Designing an antibody Fv against LCA_0622

The target, UPF0342 protein LCA_0622 from Latilactobacillus sakei subsp. sakei: MTVNIYDDANQMATNLQTLPQFLGLQNAFAALKKDDIAFTMFKKFQTQQMTLQQKQMQGEELTDDEIQEIQELAQKIGDIDAIKNLMEQERQLSQLMDELNQIISKPIADIYQG

The starting Fv: VH: QVQLVQSGAEVKKPGASVKVSCKGSGYLFTNHNIHWVRQAPGQRLEWIGEIDPEDGETKYNQKFKGRVTLTVDISASTAYMELSSLRSEDTAVYYCARLFDFILYSHLDIWGQGTLVTVSS VL: DVVMTQSPLSLPVTPGEPASISCRSSQSRGGKKVVIFPNWYLQKPGQSPQLLIYGASFRDSGVPDRFSGSGSGTDFTLKISRVEAEDVGVYYCMQNSLLPFTFGQGTKVEIK

Structure prediction before any mutation:
Amino acid sequence: MTVNIYDDANQMATNLQTLPQFLGLQNAFAALKKDDIAFTMFKKFQTQQMTLQQKQMQGEELTDDEIQEIQELAQKIGDIDAIKNLMEQERQLSQLMDELNQIISKPIADIYQG
Amino acid sequence: QVQLVQSGAEVKKPGASVKVSCKGSGYLFTNHNIHWVRQAPGQRLEWIGEIDPEDGETKYNQKFKGRVTLTVDISASTAYMELSSLRSEDTAVYYCARLFDFILYSHLDIWGQGTLVTVSS
Amino acid sequence: DVVMTQSPLSLPVTPGEPASISCRSSQSRGGKKVVIFPNWYLQKPGQSPQLLIYGASFRDSGVPDRFSGSGSGTDFTLKISRVEAEDVGVYYCMQNSLLPFTFGQGTKVEIK
């Protein structure tokens, strides 16, 4: 057997880690973590946004304090270059992953086209 | 290059139906919801609905309740919007747009070129 | 529905000068408060909308840094630090926090 599909998958994961998109995201996140204030705000915002989204989906009202706090965090996050760069790098990697998934999925989709 | 390409302009009579297509390329079609938005002449943009290509789940603006149907053909990487019982006020340019679902904020990042639907008696 | 109200609706500018567009959200439904982070789009003549800003203040990839978004609560602003000729068109703010998604009326920016 000349090809083991799991070896190919593991090799792709190894190769992925050498690509500019992966390294860009890795470097962006490392830079954010070095700024303790920015990193703390980022983590707090992620948590609060997830919590408030769940409350809104469940029909729970948000308190004035919850609204004020997340709006203040969002405004501060919007001014932080490290977070802006992180979001751009996530977009670049997401596009790469979409392209890879399309390549892998195409032969399967072609079965149903005949 | 990520793009959405829509079908050509349509002229319809009141009471008819129209089906607009939106073909995605350059990305994995099932990873992104497709939204539909229209713009009547001189009016603001108006959201029609969305469809998740992976499972076909839809959400509609209640303004179009019962008249709009969103579907996908995954094998063709194409979304469709069908609007029935057309009225003259449905004359508009109809857009499809891709949702980019980010960890912090989702947004419509890529739009089709638009399809003019004219409804006239 | 969340109503997005833009001002001004028409904004003649001289190239090289700054421009500022306001967007205010309000609710037609009573009692329930929501959090929004609007998106900003530019629709150039004869074209489809193109994204400029998402999450109130994040520029989309490739958008020049002369564009900036700011604001919180119900009041949001798009600024163009130095308007260029290619910036003409209609600017829309948009919210996607509550269904149905809603857009502002648009602000037509044109060279005077």
């Amino acid at each position: 057997m000349t090809v083991n599909i799991y070896d190919d998958a593991n090799q792709m994961a190894t190769n992925l880690q050498t690509l500019p998109q992966f390294l860009g995201l890795q470097n962006a996140f490392a830079a954010l973590k070095k700024d303790d204030i920015a990193f703390t705000m980022f983590k707090k915002f992620q948590t609060q946004q997830m919590t408030l989204q769940q409350k809104q989906m469940q029909g729970e009202e948000l308190t004035d304090d919850e609204i004020q706090e997340i709006q203040e965090l969002a405004q501060k996050i919007g001014d932080i270059d490290a977070i802006k760069n992180l979001m751009e790098q996530e977009r670049q990697l997401s596009q790469l992953m979409d392209e890879l998934n399309q390549i892998i999925s195409k032969p399967i989709a072609d079965i149903y086209q005949g | 290059q990520v793009q959405l390409v829509q079908s050509g302009a349509e002229v319809k009579k009141p009471g008819a139906s129209v089906k607009v297509s939106c073909k995605g390329s350059g990305y994995l079609f099932t990873n992104h919801n497709i939204h539909w938005v229209r713009q009547a002449p001189g009016q603001r943009l108006e959201w029609i609905g969305e469809i998740d290509p992976e499972d076909g789940e839809t959400k509609y603006n209640q303004k179009f309740k019962g008249r709009v149907t969103l579907t996908v053909d995954i094998s063709a990487s194409t979304a469709y919007m069908e609007l029935s019982s057309l009225r003259s006020e449905d004359t508009a340019v109809y857009y499809c747009a891709r949702l980019f679902d980010f960890i912090l904020y989702s947004h419509l990042d890529i739009w089709g070129q638009g399809t003019l639907v004219t409804v006239s008696s | 529905d969340v109503v997005m109200t833009q001002s001004p609706l028409s904004l003649p500018v001289t190239p090289g000068e700054p421009a500022s567009i306001s967007c205010r959200s309000s609710q037609s439904r009573g009692g329930k408060k929501v959090v929004i982070f609007p998106n900003w789009y530019l629709q150039k003549p004869g074209q489809s909308p193109q994204l400029l800003i998402y999450g109130a203040s994040f520029r989309d990839s490739g958008v020049p840094d002369r564009f900036s978004g700011s604001g919180s609560g119900t009041d949001f602003t798009l600024k163009i630090s130095r308007v260029e000729a290619e910036d003409v068109g209609v600017y829309y703010c948009m919210q996607n926090s509550l269904l149905p998604f809603t857009f502002g009326q648009g602000t037509k920016v044109e060279i005077k």

The site is mostly helical. Binder residues carry H: or L: for the heavy or light chain, target residues have no prefix, and numbering is sequential along each chain. At the start, CDR-H3 covers Phe42, Phe45, Met87 and Arg91, CDR-H1 lies near Asp98, and the light chain reaches from Gln56 and Asp64 across to Met87 and Arg91. All structures and outcomes here are computed, so each change in binding is a prediction rather than a measurement. Each design is made from the parent, the best design so far.

1. What follows from changing H:Leu28 to His, H:Phe102 to Val and L:Gly31 to His? The leucine rests on Asp98, Asn101 and Gln102, the phenylalanine on Met87, Glu90 and Arg91, and the glycine has no steady partner. Prediction: the design ranks far worse. It cannot be placed reliably on the target, so contacts do not reveal which replacement is responsible.

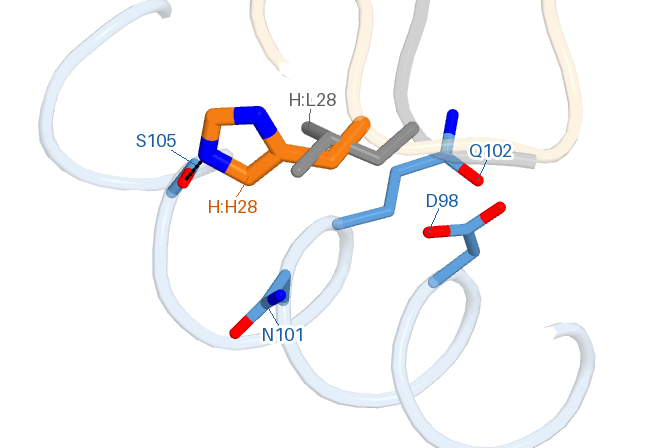
H:Leu28 (old side chain, gray) to His (new, orange), beside target residues Asp98, Asn101, Gln102 and Ser105 (blue). These views use one predicted model apiece and draw its polar contacts as dashes; the description keeps to bonds found in a majority of the models.

2. How about H:Asp101 to Asn, H:His107 to Tyr and L:Ser57 to Tyr? The aspartate makes no lasting contact, the histidine hydrogen-bonds to Arg91, and the serine grazes Gly78. Prediction: it ranks about level, and the parent stays. L:Tyr57 bonds to the Gln71 backbone and lies against Ala74 and Gln75, but H:Tyr107 only brushes Arg91 and CDR-H1 loses some contacts. Gains and losses may cancel.

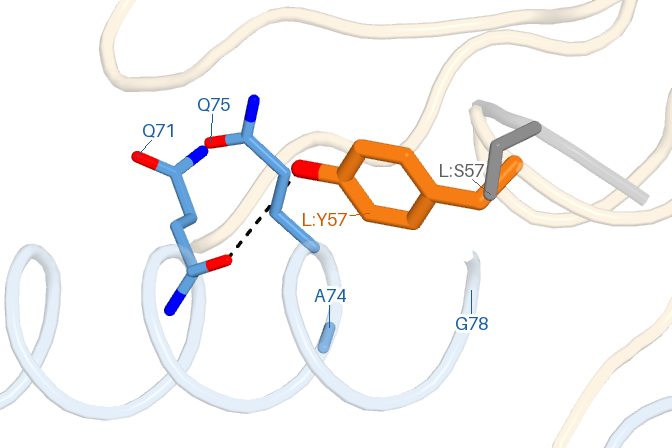
L:Ser57 to Tyr, with Gln71, Ala74, Gln75 and Gly78.

3. What if H:Arg98 goes to Thr, H:Asp109 to Gln and L:Lys32 to Ser? The aspartate forms a salt bridge with Arg91, while the arginine skims Gln95 and Asp98, and the lysine Gly59 and Glu61. Prediction: this one comes out behind, with no dependable pose. Removing a negative charge beside Arg91 is a plausible cause, though it is not tested alone.

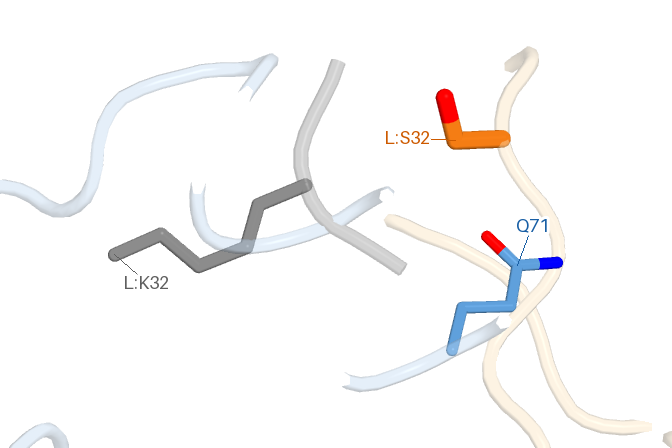
L:Lys32 to Ser near Gln71, with the old binder overlaid on the new pose.

4. How does the Fv fare with H:Leu104 to Thr and L:Phe58 to Ser? The leucine sits against Phe42, Phe45 and Met87, its backbone bonded to Gln49; the phenylalanine covers Ile77, Gly78, Lys84 and Met87. Prediction: it falls far behind the parent. No clear pose emerges, probably because small polar side chains suit this largely hydrophobic surface poorly.

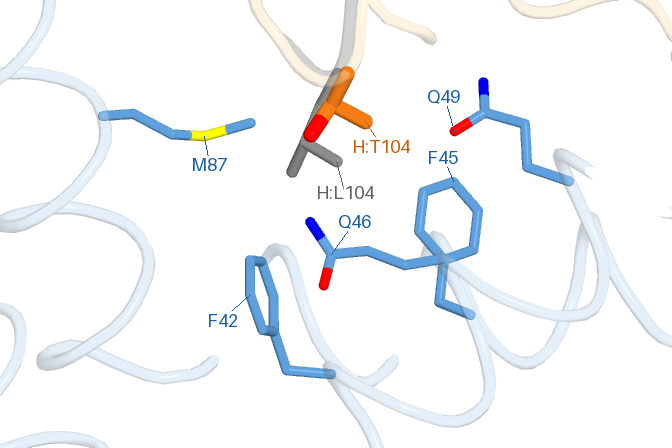
H:Leu104 to Thr among Phe42, Phe45, Gln46, Gln49 and Met87.

5. What comes of pairing H:His107 to Tyr with L:Ser97 to Asn? The histidine hydrogen-bonds to Arg91, and the serine has no regular contact. Prediction: the pair ranks better and becomes the parent. H:Tyr107 keeps the bond to Arg91, H:Asp109 now packs against that arginine too, and L:Asn97 lightly meets Gln53, Gln56 and Met57. A snugger setting for Arg91 may help, as may the longer reach of asparagine; neither is isolated.

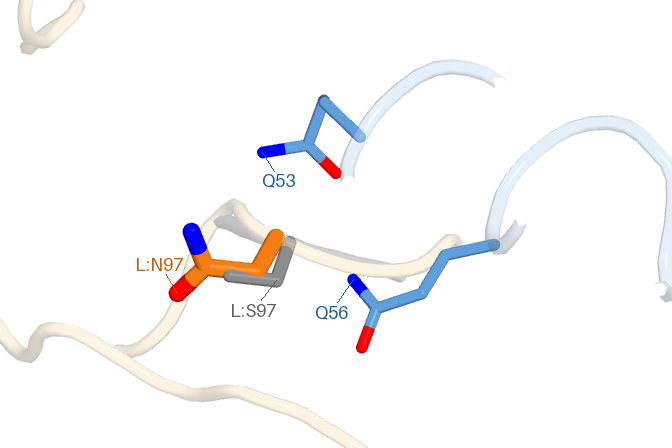
L:Ser97 to Asn, facing Gln53 and Gln56.

6. Where do H:His32 to Tyr and L:Lys32 to Leu lead? The histidine hydrogen-bonds to Asp98; the lysine now bonds to the Gly59 backbone and lies along Glu61. Prediction: the result ranks worse. H:Tyr32 bonds to Ser94 instead, H:Asn31 also lets go of Asp98, and L:Leu32 only grazes Glu61. The lost polar contacts may outweigh the new ones in this parent.

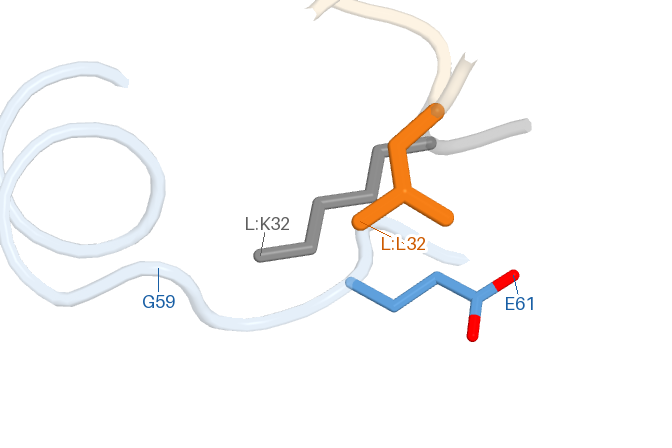
L:Lys32 to Leu beside Gly59 and Glu61.

7. What about H:Asn31 to Gly with H:Phe100 to Met? The asparagine hydrogen-bonds to Asp98, and the ring presses on Arg91 and Ser94. Prediction: the design comes out behind. H:Gly31 holds nothing steadily, H:Met100 just reaches Ser94, and H:His32 loses its Asp98 bond. A flat ring probably covers Arg91 better than a flexible chain does, although the losses at Asp98 could matter as much.

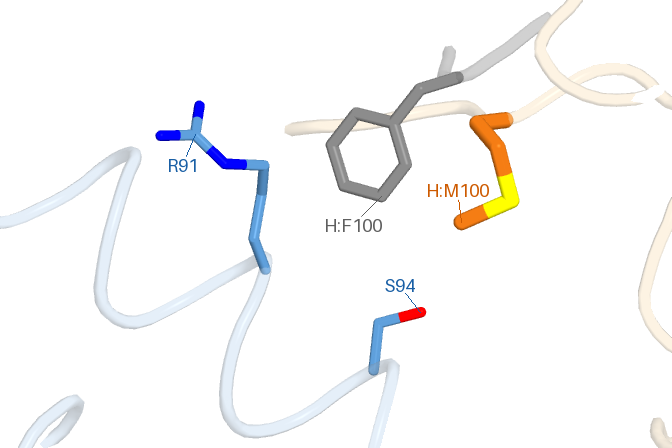
H:Phe100 to Met, with Arg91 and Ser94.

8. How do H:Tyr105 to Phe and L:Ser57 to Tyr compare with the parent? The old tyrosine contacts Phe45 and Met87, and the serine brushes Gly78. Prediction: they probably rank worse and are not kept. H:Phe105 retains only Phe45, L:Tyr57 meets Ala74 and Gln75, and H:Phe100 leaves Arg91 and Ser94 as H:Phe102 gains Met87 and Arg91. This rearrangement of CDR-H3 may be the cost.

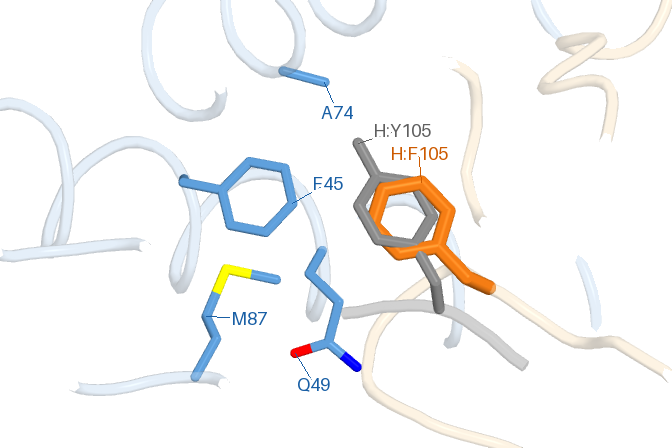
H:Tyr105 to Phe amid Phe45, Gln49, Ala74 and Met87.

9. What happens with H:Leu28 to Gln, H:Tyr105 to Trp and L:Lys32 to Tyr? The leucine touches Asn101, the tyrosine Phe45 and Met87, and the lysine Gly59 and Glu61. Prediction: the combination ranks far worse, and its placement is uncertain. Tryptophan may be too bulky beside Phe45, but H:Leu28 is also replaced, as in design 1.

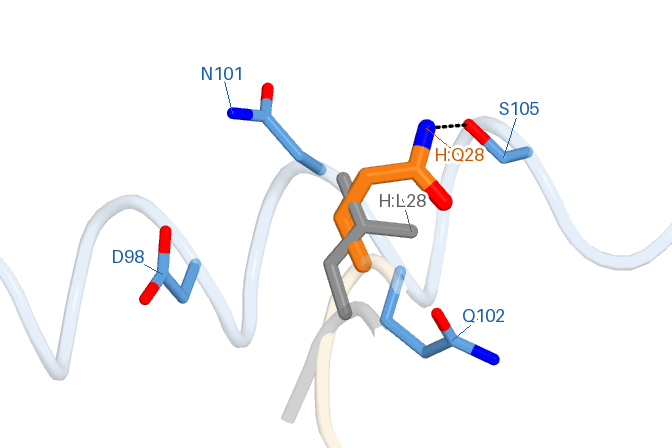
H:Leu28 to Gln near Asp98, Asn101, Gln102 and Ser105.

10. What is the effect of L:Lys33 to Tyr and L:Phe37 to Leu? The lysine makes a salt bridge with Asp64 and leans on Ile67; the ring fits against Phe45, Gln49 and Ala74. Prediction: this design lands far behind. With no trustworthy pose, one can only infer that the charge pair, the aromatic packing or both matter.

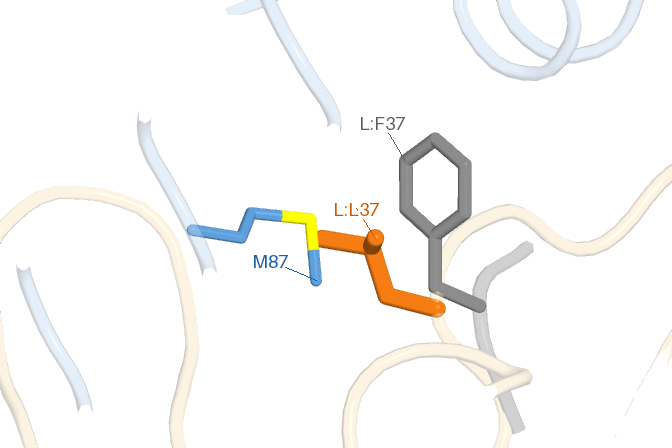
L:Phe37 to Leu and the target's Met87, with the old binder superimposed on the new pose.

11. And L:Phe37 to Ile together with L:Asn97 to Tyr? The ring contacts Phe45, Gln49 and Ala74, while the asparagine skims Gln53, Gln56 and Met57. Prediction: it ranks far worse, without a settled pose. Designs 10 and 11 both remove L:Phe37, suggesting that an aliphatic side chain cannot stand in for it, though each carries a second replacement.

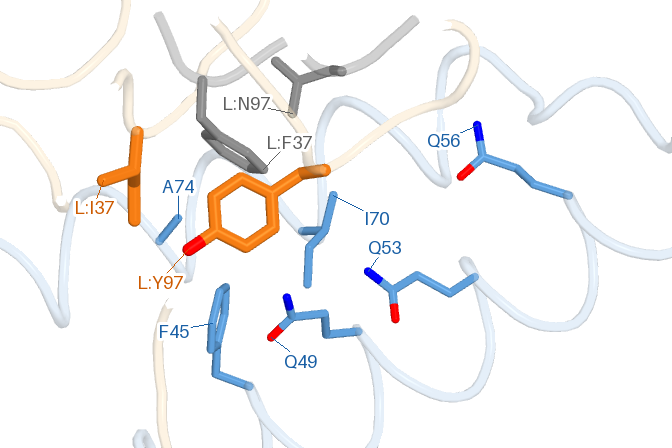
L:Phe37 to Ile and L:Asn97 to Tyr, with Phe45, Gln49, Gln53, Gln56, Ile70 and Ala74.

12. What results from H:Asn31 to Asp, H:Phe102 to Gly and H:Tyr105 to Phe? The asparagine bonds to Asp98, the phenylalanine rests on Glu90, and the tyrosine on Phe45 and Met87. Prediction: the design comes out ahead and is the new parent. The replaced residues themselves touch less: H:Asp31 grazes Asn101, H:Gly102 grazes Glu90, and H:Phe105 keeps Phe45. However, H:Phe100 now packs against Glu90, the H:Ile103 backbone bonds to it, and L:Phe37 gains Ile70. Glycine may let the loop settle closer, but the credit belongs to the set.

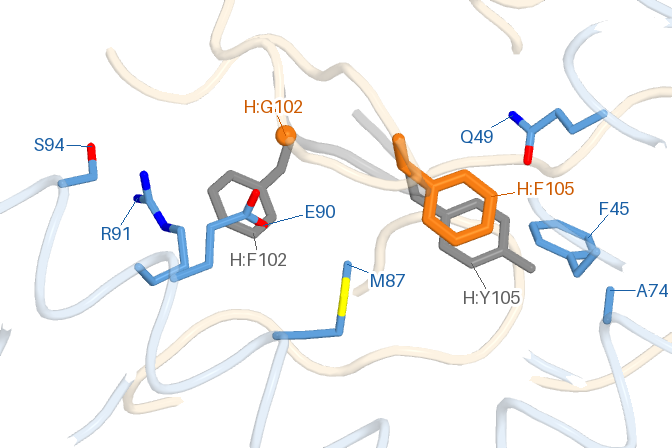
H:Tyr105 to Phe and H:Phe102 to Gly, with target residues including Phe45, Met87, Glu90 and Arg91.

13. How does this parent take L:Lys32 to Leu and L:Ser57 to Tyr? The lysine lies on Gly59 and Glu61, bonding to the Gly59 backbone; the serine brushes Ala74 and Gly78. Prediction: the ranking hardly moves, so the parent stays. L:Leu32 keeps the packing without the bond, while L:Tyr57 bonds to the Gln71 backbone and covers Ala74 and Gln75. Lost heavy-chain packing at Arg91 and Gln46 may offset the gains.

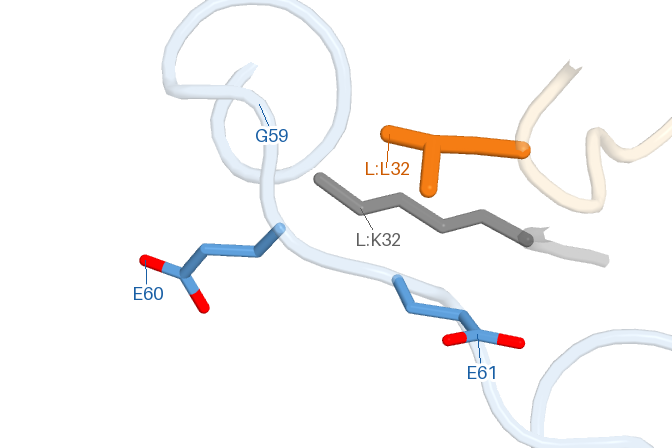
L:Lys32 to Leu alongside Gly59, Glu60 and Glu61.

14. What if L:Ser57 to Tyr comes with L:Arg29 to Gln? The serine lightly touches Ala74 and Gly78, and the arginine has no steady partner. Prediction: the design is roughly tied, and neither replacement is kept. L:Tyr57 lies over Ala74, Gln75 and Gly78, L:Gln29 stays free of the target, and H:Leu28 loses Asn101. Extra contact from this tyrosine seems to add little.

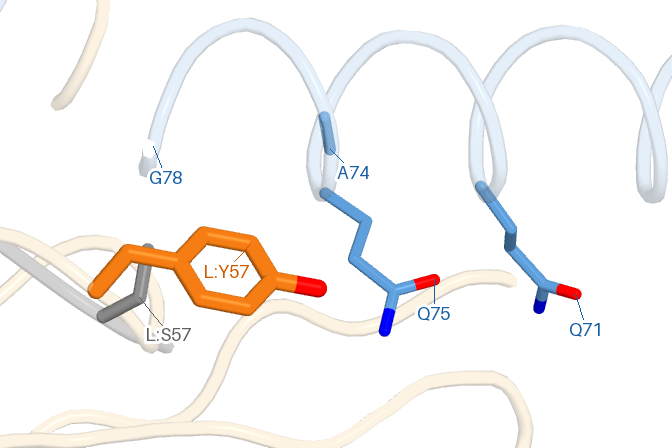
L:Ser57 to Tyr next to Gln71, Ala74, Gln75 and Gly78.

15. What do H:His32 to Tyr and H:Asp101 to Gly bring? The histidine now only skims Asp98, and the aspartate has no stable contact. Prediction: the design ranks slightly better and is kept. H:Tyr32 hydrogen-bonds to Asp98, whereas in design 6 it bonds to Ser94; H:Gly101 has no steady partner. The restored bond may help, as may added loop flexibility or the removal of a charge.

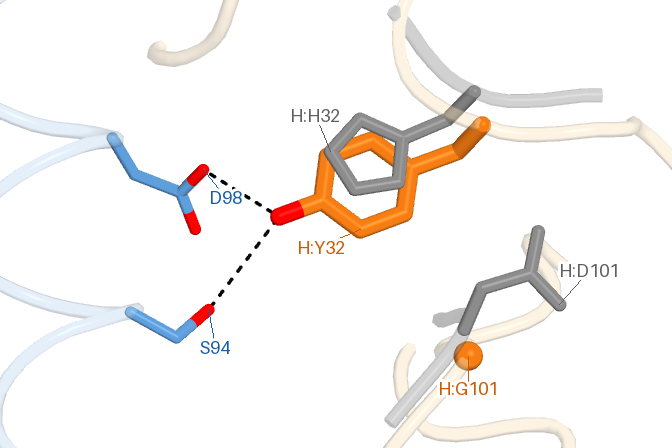
H:His32 to Tyr and H:Asp101 to Gly, with Ser94 and Asp98.

Design 15, which also carries the replacements from designs 5 and 12, is the best overall. It has a confidently modelled interface and comes out far ahead of the start in the prediction: VH: QVQLVQSGAEVKKPGASVKVSCKGSGYLFTDYNIHWVRQAPGQRLEWIGEIDPEDGETKYNQKFKGRVTLTVDISASTAYMELSSLRSEDTAVYYCARLFGGILFSYLDIWGQGTLVTVSS VL: DVVMTQSPLSLPVTPGEPASISCRSSQSRGGKKVVIFPNWYLQKPGQSPQLLIYGASFRDSGVPDRFSGSGSGTDFTLKISRVEAEDVGVYYCMQNNLLPFTFGQGTKVEIK

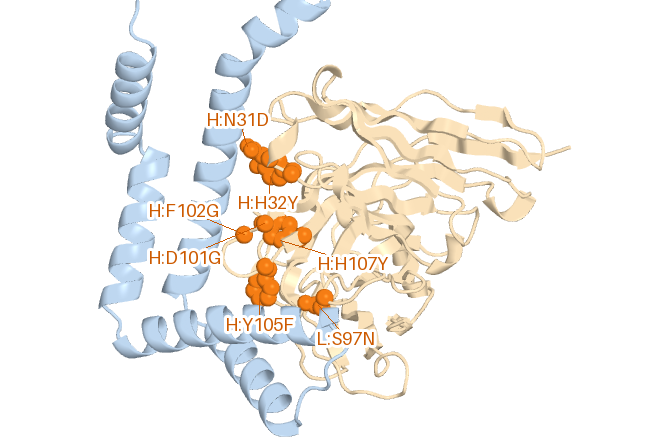
The final complex, target pale blue and binder pale orange, with side chains that differ from the start as orange spheres.

The predictions favor a hydrophobic core around Phe42, Phe45 and Met87, with aliphatic side chains at H:Ile103 and H:Leu104 and aromatic rings at H:Phe105, L:Phe37 and L:Phe58. They favor surrounding Arg91 with the rings of H:Phe100 and H:Tyr107 and the negative charges of H:Asp109 and L:Asp60. At the edges, the preferred design offers Asp98 a hydrogen bond from H:Tyr32 and a salt bridge from H:Arg98, and pairs Asp64 with the positive L:Lys33. H:Gly101 and H:Gly102 suggest that this part of the loop needs no bulk.

Since replacements always come in groups, the cautions are inferences. The predictions disfavor small polar residues in the core, aliphatic substitutes for L:Phe37, tryptophan in place of H:Phe105, and the loss of H:Leu28 or the salt bridges to Arg91 and Asp64. Added contact alone is a poor guide: tyrosine in place of L:Ser57 touches more of the target every time, yet no design carrying it comes out ahead.